Fitting an antibody Fv to an acidic face of acyl carrier protein

This site asks a binder to cover a surface crowded with carboxylates. Glutamate and aspartate are well solvated, so burying them generally costs energy unless a charge or a hydrogen bond replaces the water, while the aliphatic and aromatic side chains beside them present a problem of shape. The target is an acyl carrier protein from the Bacteroidota/Chlorobiota group. All structures and outcomes here come from computational prediction, and none has been measured in an experiment.

The target sequence is: MLNSVNQQVIDFTAAYTGTSPGAIDDSTTLVSLGIVTREDCVEYIIELEDSFNLTYEEGDANGIETVGNATALIEKKLGGPAS

The starting Fv is: VH: EVKLHQSGAELVNPGASVKISCKAPGYTLPLYRAEWVKQRPGHGLEWIGEIRLFLGKTNYNEKFKDKATFTADTSSNTAYMQLSSLTSDDSAVYYCAKGRRMYWGQGTTVTVSS VL: DIELTQSPSSMYASLGERVTITCKASQDIKKQFNWFQQKPGKSPKTLIYHSNYLEDGVPSRFSGSGSGQDYSLIISSLEFEDMGIYYCLQRGYDGSTFGGGTKLELK

Backbone model:
Amino acid sequence: MLNSVNQQVIDFTAAYTGTSPGAIDDSTTLVSLGIVTREDCVEYIIELEDSFNLTYEEGDANGIETVGNATALIEKKLGGPAS
Amino acid sequence: EVKLHQSGAELVNPGASVKISCKAPGYTLPLYRAEWVKQRPGHGLEWIGEIRLFLGKTNYNEKFKDKATFTADTSSNTAYMQLSSLTSDDSAVYYCAKGRRMYWGQGTTVTVSS
Amino acid sequence: DIELTQSPSSMYASLGERVTITCKASQDIKKQFNWFQQKPGKSPKTLIYHSNYLEDGVPSRFSGSGSGQDYSLIISSLEFEDMGIYYCLQRGYDGSTFGGGTKLELK
């Protein structure tokens, strides 16, 4: 019944950018979707985290270049495997 | 510069309804979240509520729950706020803003005649 | 609901002066906090988002700080163009709340 975190991130990103979910995978860059500046990325991450009822924390947007990176961030913040 | 465009000023009778539109340009990222704000002449800003257009979720300030109704047309990148049962207290400038950082529209003045 | 107390409600300041405006939330809002400036007859303009991130195009004399319940907007050296009304906004799950505003006037 529940979509995976990865699928939920893809669905959010599709809605956020006005793209088809089928056109997005883990390797899709945020830049290719129109999320170009650091400020654009921070805003995207804030809204993504809000959609999972998560609170943005300083540095969350660091190193987020792909949809896969965004998925990993969300999985980590939801209590996924600690490394 | 990204600008949200709001519908024009309204002069309406008491008891009527009004529907304000807020549109983001098609060359920008979609209007994924619209915030609605009220400002009466000489008063501060009041948060009315928000809509997340593609998720279909709304969140209303309890004070405005029976006054305002949010809808959207995602195909046209447009959010709407309807104000019902208008009184003189509803005379104000109404703003929309995009996203949690809030990129503001130009405002829509609603004047309820006496 | 989260209450947001903005102080002062108005103030006079001289050019070049350091200005501090504060907002206190009734509970921890985890830096979910914005600052806005409004000039007469104009829409509000975002200055600071997420407590301390400066919006693009806003002069570096503006800064935000704070965490938990206590947040501040600082103007390091006041300029004439900084006159106007300043508002804070908290962004909680249950909704958002503006502070009452601070009118900043030239002394």
């Amino acid at each position: 019944m529940l979509n995976s975190v990865n699928q939920q991130v893809i669905d959010f990103t599709a809605a956020y950018t006005g793209t088809s979910p089928g056109a997005i995978d883990d390797s899709t860059t945020l830049v290719s979707l129109g999320i170009v500046t650091r400020e654009d990325c921070v805003e995207y991450i804030i809204e993504l985290e809000d959609s999972f009822n998560l609170t943005y924390e300083e540095g969350d947007a660091n190193g987020i270049e792909t949809v896969g990176n965004a998925t990993a961030l969300i999985e980590k913040k939801l209590g996924g495997p600690a490394s | 510069e990204v600008k949200l465009h709001q519908s024009g000023a309204e002069l309406v009778n008491p008891g009527a309804s009004v529907k304000i539109s807020c549109k983001a340009p098609g060359y920008t990222l979609p209007l994924y979240r619209a915030e609605w704000v009220k400002q009466r002449p000489g008063h501060g800003l009041e948060w009315i509520g928000e809509i997340r257009l593609f998720l279909g979720k709304t969140n209303y300030n309890e004070k405005f729950k029976d006054k305002a109704t949010f809808t959207a047309d995602t195909s046209s990148n447009t959010a709407y706020m309807q104000l019902s049962s208008l009184t003189s207290d509803d005379s104000a400038v109404y703003y929309c803003a995009k996203g949690r950082r809030m990129y503001w529209g130009q405002g829509t003045t609603v004047t309820v005649s006496s | 609901d989260i209450e947001l107390t903005q102080s002062p409600s108005s103030m006079y300041a001289s050019l070049g002066e350091r200005v501090t405006i504060t907002c206190k939330a009734s509970q921890d809002i985890k830096k979910q906090f914005n600052w806005f400036q409004q000039k007469p007859g104009k829409s509000p303009k975002t200055l600071i988002y997420h407590s301390n991130y400066l919006e693009d195009g806003v002069p570096s004399r503006f800064s935000g700080s704070g965490s938990g319940q206590d947040y501040s907007l600082i103007i390091s050296s006041l300029e004439f163009e900084d006159m106007g009304i300043y508002y804070c906004l908290q962004r909680g799950y249950d909704g958002s709340t503006f502070g009452g505003g601070t009118k900043l006037e030239l002394k």

Residues are numbered sequentially along each chain, without an antibody numbering scheme. In the starting model, a target helix carrying Glu39, Glu43, Glu47 and Asp50 faces heavy-chain Arg33, Arg52, Arg100 and Arg101. Heavy-chain CDR-H1 lies against the target stretch from Tyr16 to Gly18, and the light chain reaches target Val42 and the loop around Thr55 and Tyr56. Each mutant is made from the best design so far and compared with it.

The first mutant, heavy-chain p.Pro30Met + light-chain p.Gln32Ile, ranks far worse. The proline, in CDR-H1, rests against target Tyr16, Thr17 and Gly18, and the glutamine, in CDR-L1, against target Thr55. The mutant exchanges a rigid ring for a flexible chain and an amide for a hydrocarbon. It cannot be placed reliably on the target, so its contacts are unknown, and neither mutation can be blamed alone.

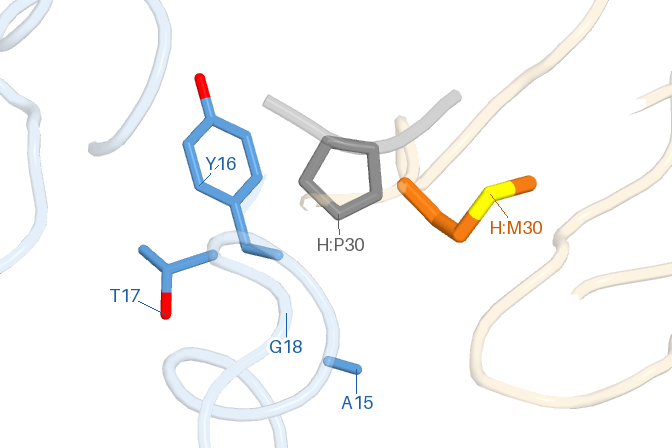
Heavy-chain p.Pro30Met, with the old side chain in gray, the new one in orange, and target Ala15, Tyr16, Thr17 and Gly18 in blue. Throughout, dashed lines are the polar contacts of just the one model drawn; the text counts only contacts that most of the models share.

Heavy-chain p.Tyr32Ile, in CDR-H1, is predicted to be harmful. The tyrosine lies against target Tyr16 and Glu47, linking the aromatic and acidic parts of the site. No dependable pose emerges with isoleucine, but a short, branched side chain plausibly cannot span the same gap.

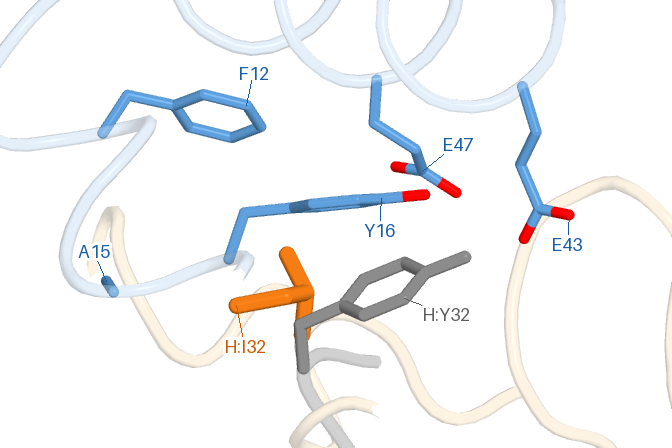
Heavy-chain p.Tyr32Ile among target Phe12, Ala15, Tyr16, Glu43 and Glu47.

With heavy-chain p.Pro30Ile + p.Phe54Leu, the design ranks far worse. This replaces both the proline beside target Tyr16 to Gly18 and the CDR-H2 phenyl ring on target Ala15. Both positions stay nonpolar, so hydrophobicity alone seems insufficient, although the modelled complex is too uncertain to show what goes wrong.

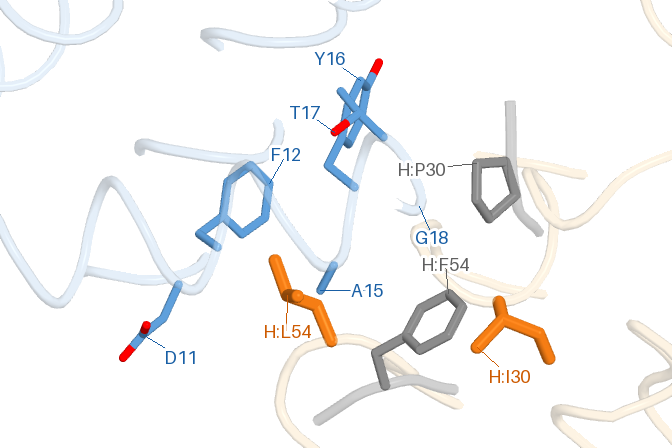
Heavy-chain p.Pro30Ile + p.Phe54Leu with target Asp11, Phe12 and Ala15 to Gly18.

Heavy-chain p.Arg52Asn + light-chain p.Tyr93Arg is predicted to be very harmful. Originally the CDR-H2 arginine forms a salt bridge with target Asp50, and the CDR-L3 tyrosine hydrogen-bonds to the backbone of target Leu54. The mutant has no trustworthy pose. Its net charge is unchanged, which suggests that overall positive charge is not enough to hold this interface.

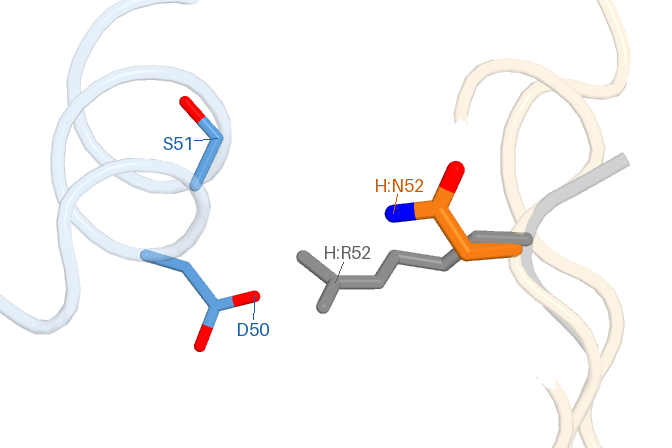
Heavy-chain p.Arg52Asn beside target Asp50 and Ser51.

The CDR-H1 mutation heavy-chain p.Arg33Phe ranks far worse. The arginine lies along target Glu47 and forms salt bridges with it and with Asp50. Phenylalanine offers bulk but neither charge nor a side-chain hydrogen-bond donor. Where it would sit is unclear, and the likely cost is poorer compensation of those carboxylates.

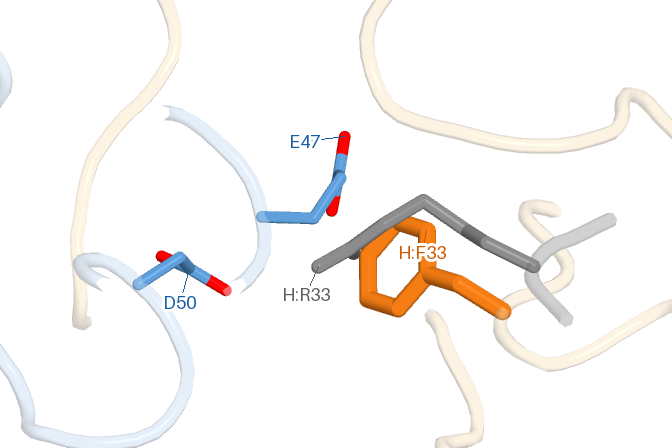
Heavy-chain p.Arg33Phe with target Glu47 and Asp50.

For heavy-chain p.Tyr32Leu, the predicted harm is large. The tyrosine's packing on target Tyr16 and Glu47 gives way to a complex with no well-defined arrangement. Since both leucine and isoleucine lose ground here, the missing feature is probably the tyrosine's reach or flat ring, wherever the replacement happens to branch.

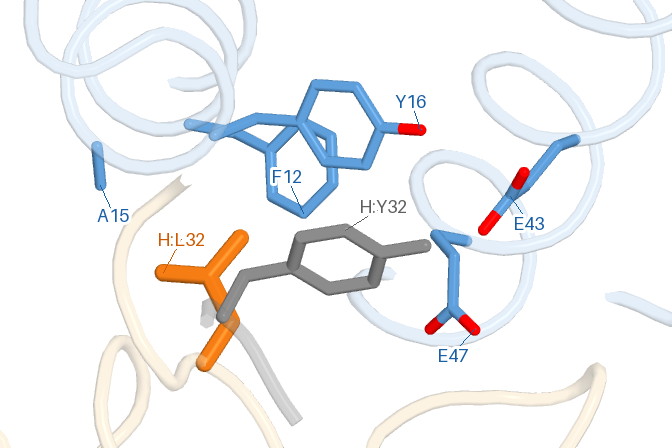
Heavy-chain p.Tyr32Leu among target Phe12, Ala15, Tyr16, Glu43 and Glu47.

Heavy-chain p.Pro30Met + light-chain p.Tyr49Leu ranks far worse. The proline against target Tyr16 to Gly18 is replaced together with a framework tyrosine that only grazes target Glu39 and Val42. No new contacts can be assigned with confidence. The methionine is shared with the first mutant and so falls under suspicion, but neither mutant isolates it.

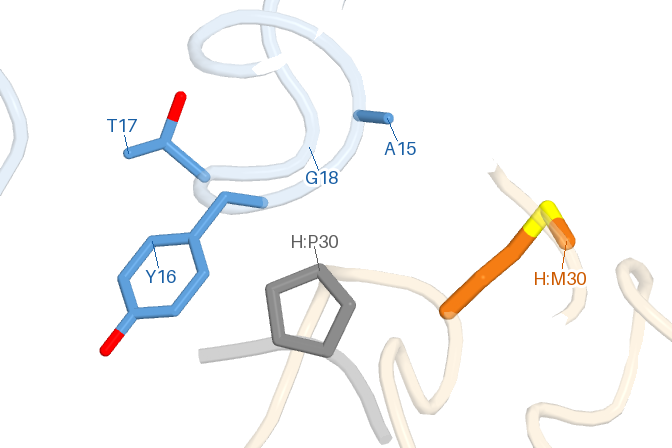
Heavy-chain p.Pro30Met next to target Ala15, Tyr16, Thr17 and Gly18.

The combination heavy-chain p.Pro30Phe + light-chain p.Leu54Lys is predicted to be strongly harmful. The CDR-L2 leucine brushes target Glu39, so a lysine there could in principle find an acidic partner, while phenylalanine puts a much larger ring where proline meets the target. The prediction does not settle on a pose, leaving both that pairing and the source of the harm unresolved.

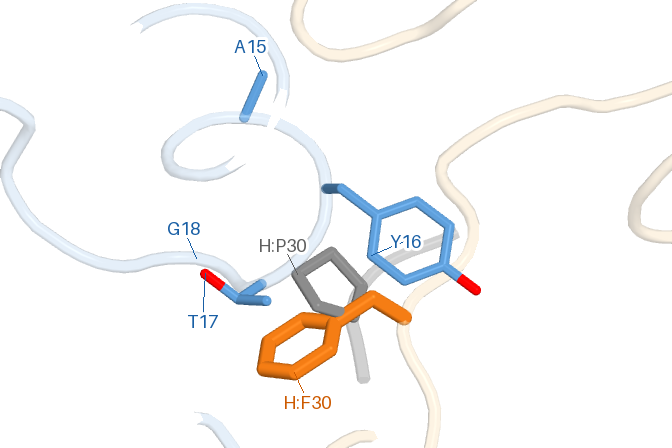
Heavy-chain p.Pro30Phe next to target Ala15, Tyr16, Thr17 and Gly18.

In CDR-H3, heavy-chain p.Gly99Arg ranks far worse. The glycine is just within reach of target Glu43 and Glu47, which look like natural partners for arginine, yet the mutant finds no convincing position on the target. There may be no room for a large side chain, or the loop may need the backbone freedom of glycine to present heavy-chain Arg100 and Arg101.

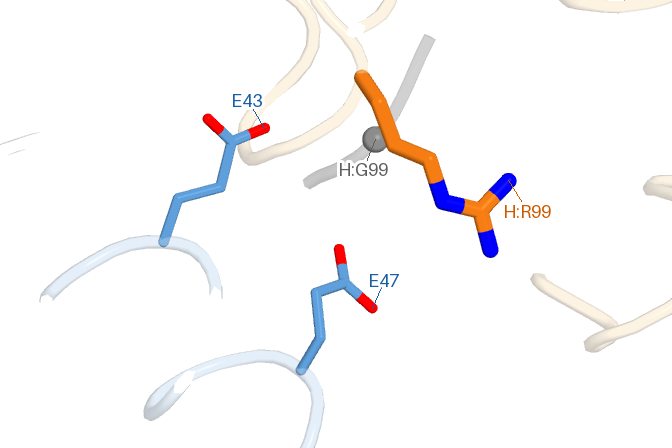
Heavy-chain p.Gly99Arg with target Glu43 and Glu47.

Heavy-chain p.Phe54Met + p.Tyr103Ser is predicted to be harmless, ranking about level with the starting design. Methionine takes over the phenylalanine's packing on target Ala15. In CDR-H3, the tyrosine's glancing contact with target Glu43 disappears with serine. Apparently a flexible nonpolar chain can stand in for the phenyl ring and the glancing contact matters little, though opposing effects could cancel. The pair is not kept.

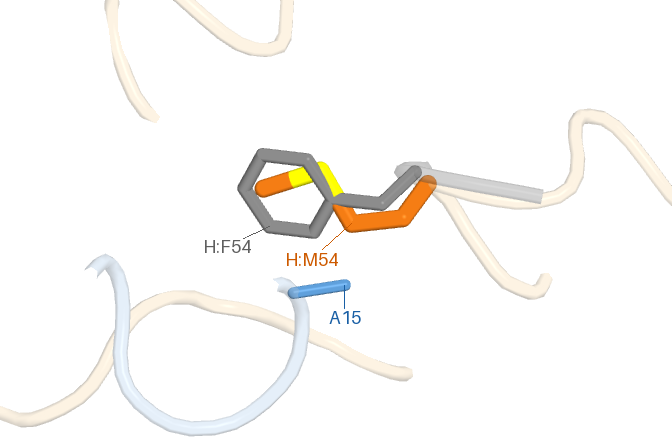
Heavy-chain p.Phe54Met beside target Ala15.

On its own, heavy-chain p.Pro30Asp ranks far worse. A nonpolar ring against target Tyr16, Thr17 and Gly18 becomes a carboxylate facing an already acidic protein. Desolvation, repulsion or a change in loop shape could each contribute, and without a reliable pose they cannot be told apart.

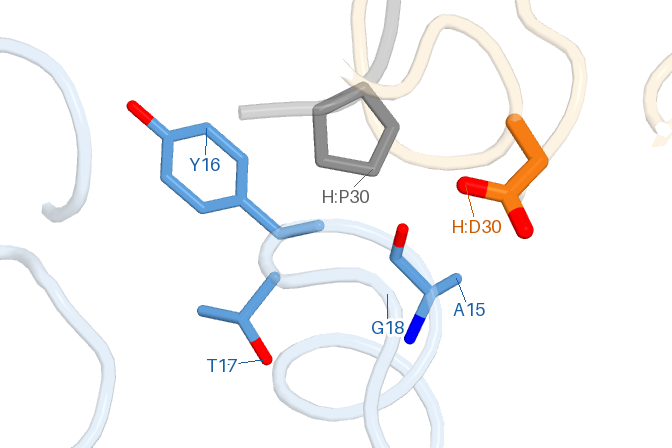
Heavy-chain p.Pro30Asp next to target Ala15, Tyr16, Thr17 and Gly18.

The single mutation heavy-chain p.Phe54Leu is predicted to be harmful. Leucine keeps the contact with target Ala15 and adds one with Phe12, so the contacts do not explain the decline. Its branched shape may fit less well than a flat ring or pliable methionine. The drop is smaller than when heavy-chain p.Pro30Ile accompanies it, implying that the isoleucine adds harm in that pair.

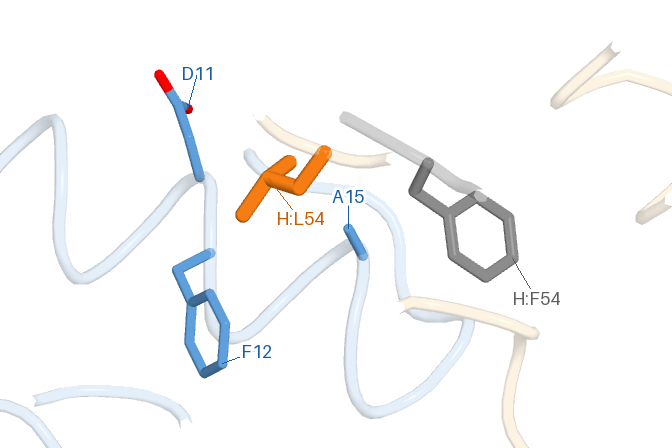
Heavy-chain p.Phe54Leu with target Asp11, Phe12 and Ala15.

Heavy-chain p.Arg52Tyr ranks far worse. Tyrosine can donate a hydrogen bond but cannot reproduce the arginine's salt bridge to target Asp50, and the placement of the Fv becomes uncertain. Together with the earlier mutant carrying asparagine here, this points to a need for a long, positively charged side chain.

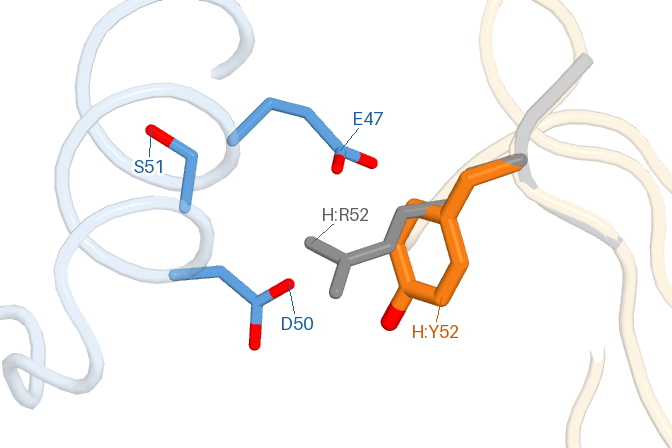
Heavy-chain p.Arg52Tyr with target Glu47, Asp50 and Ser51.

The framework mutation light-chain p.Tyr49Trp ranks far better. Where tyrosine only skims target Glu39 and Val42, tryptophan packs against Glu39 and Glu43. The broader indole plausibly covers the methylene groups of these glutamates, which offer nonpolar surface despite their charged tips. The surroundings adjust as well. Light-chain His50 gains packing on target Val42 and a hydrogen bond to Glu58, and heavy-chain Arg101 gains a salt bridge to target Asp40. Heavy-chain Arg100 gives up its backbone hydrogen bond to target Glu47 and its salt bridge to Asp50. This mutant becomes the best design so far, and the tryptophan is carried forward.

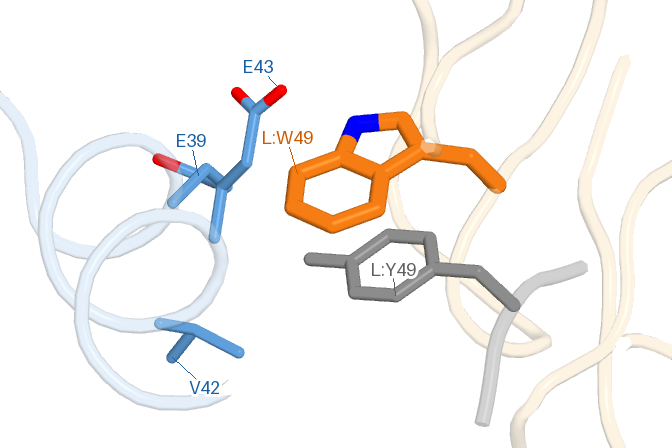
Light-chain p.Tyr49Trp with target Glu39, Val42 and Glu43.

On that background, heavy-chain p.Leu29Ile is predicted to be harmless, with no real change in rank. The CDR-H1 leucine packs against target Thr17, whereas isoleucine makes only a faint contact with Tyr16. Heavy-chain Arg52 meanwhile gains a hydrogen bond to the backbone of target Asp50. These changes may be minor or may offset each other, and the leucine stays.

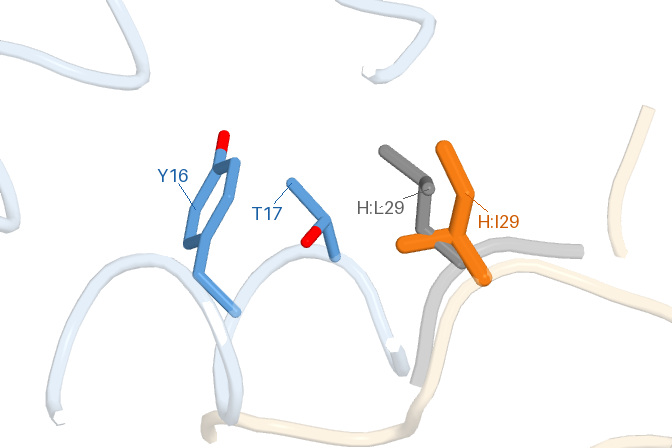
Heavy-chain p.Leu29Ile beside target Tyr16 and Thr17.

Heavy-chain p.Leu55Ile, in CDR-H2, ranks about the same as the best design so far. The leucine rests on target Ser51, while isoleucine has no persistent target contact, and light-chain His50 loses its packing on target Val42. Those contacts seem to contribute little in this setting. The mutation is not adopted.

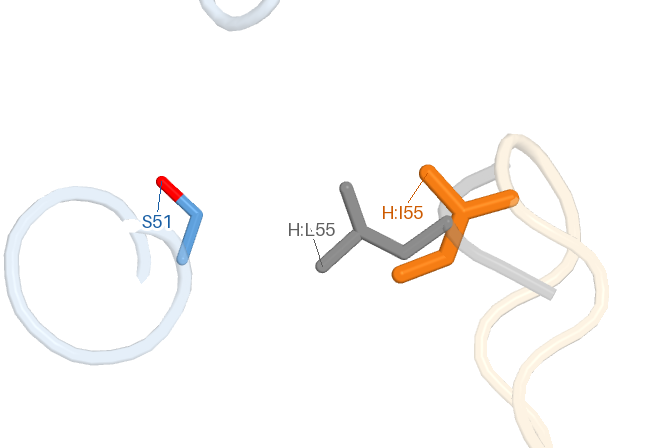
Heavy-chain p.Leu55Ile beside target Ser51.

The CDR-H1 pair heavy-chain p.Pro30Tyr + p.Leu31Ile is predicted to be helpful. The proline's packing on target Tyr16 to Gly18 is lost, and tyrosine only brushes Ala15. Next door, however, a leucine with no lasting target contact becomes an isoleucine seated on target Phe12, Ala15 and Tyr16. Heavy-chain Arg52 gains hydrogen bonds to target Asn53 and the backbone of Asp50, and heavy-chain Phe54 moves from target Ala15 to Ser51. The salt bridges from heavy-chain Arg33 to target Glu47 and from heavy-chain Arg101 to target Asp40 are lost.

The loop appears to transfer its packing from position 30 to position 31, where an aliphatic side chain suits the target's nonpolar patch. That could explain why the proline is dispensable here when the earlier mutants lacking it fare so poorly. Neither mutation is tested alone, so the credit belongs to the pair, and both are carried forward.

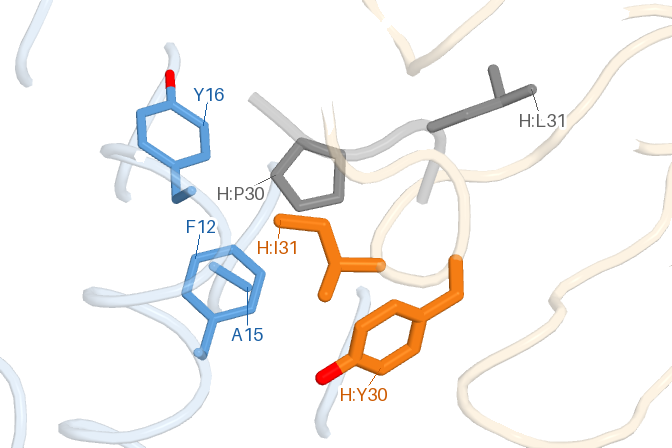
Heavy-chain p.Pro30Tyr + p.Leu31Ile with target Phe12, Ala15 and Tyr16.

Heavy-chain p.Leu55His ranks worse. In the best design so far the leucine lies against target Asn53, and the more polar histidine finds no stable partner on the target. Heavy-chain Ile31 also loses its packing on target Phe12, Ala15 and Tyr16. Contacts resembling the earlier arrangement return, with heavy-chain Tyr30 on target Gly18, heavy-chain Phe54 on target Ala15, and heavy-chain Arg33 in a salt bridge with target Glu47. The harm may therefore be indirect, through a shift that unseats the isoleucine. The leucine is retained.

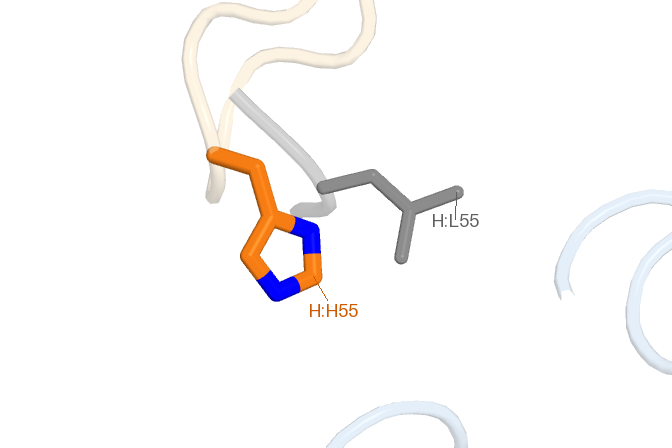
Heavy-chain p.Leu55His, with no target residue near enough to be drawn.

The best design overall carries heavy-chain p.Pro30Tyr + heavy-chain p.Leu31Ile + light-chain p.Tyr49Trp. It ranks far better than the starting Fv, and its interface is predicted with confidence.

Its sequence is: VH: EVKLHQSGAELVNPGASVKISCKAPGYTLYIYRAEWVKQRPGHGLEWIGEIRLFLGKTNYNEKFKDKATFTADTSSNTAYMQLSSLTSDDSAVYYCAKGRRMYWGQGTTVTVSS VL: DIELTQSPSSMYASLGERVTITCKASQDIKKQFNWFQQKPGKSPKTLIWHSNYLEDGVPSRFSGSGSGQDYSLIISSLEFEDMGIYYCLQRGYDGSTFGGGTKLELK

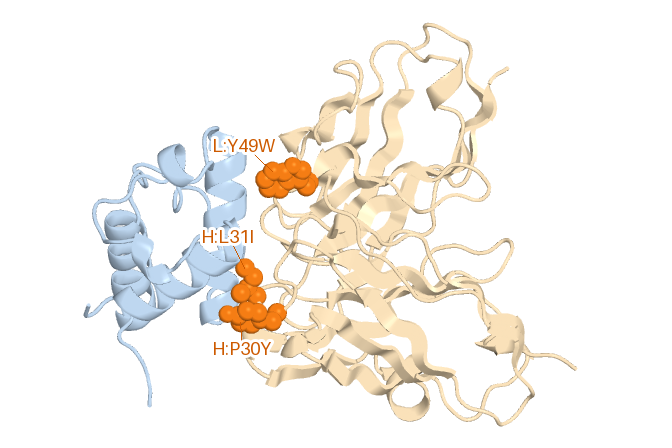
The whole final complex, with the target in pale blue, the Fv in pale orange and the side chains that differ from the start as orange spheres.

Along the acidic helix, the predictions favor arginines in particular places. In the final model, heavy-chain Arg33 and Arg52 form salt bridges with target Asp50, heavy-chain Arg101 pairs with target Glu43, and heavy-chain Arg100 lies across target Ile46 and Glu47. Mutations support the importance of Arg33 and Arg52, while the case for the CDR-H3 arginines rests on modelled contacts alone. The same caution applies at the adjoining target loop, where light-chain Lys30 pairs with target Glu57, light-chain His50 hydrogen-bonds to target Glu58, and light-chain Tyr93 to the backbone of target Tyr56.

Around those charges, the predictions favor well-fitted packing: tryptophan at light-chain position 49 over target Glu39 and Glu43, tyrosine at heavy-chain position 32 against target Tyr16 and Glu47, and heavy-chain Ile31, accompanied by Tyr30, on the target patch of Phe12, Ala15 and Tyr16. In the heavy chain, they argue against trading Arg33 or Arg52 for neutral aromatics, replacing Tyr32 or Phe54 with branched aliphatics, and placing aspartate at position 30 or histidine at 55. They also disfavor arginine in place of heavy-chain Gly99, so even on this acidic surface, added positive charge is expected to help only where the structure can accommodate it.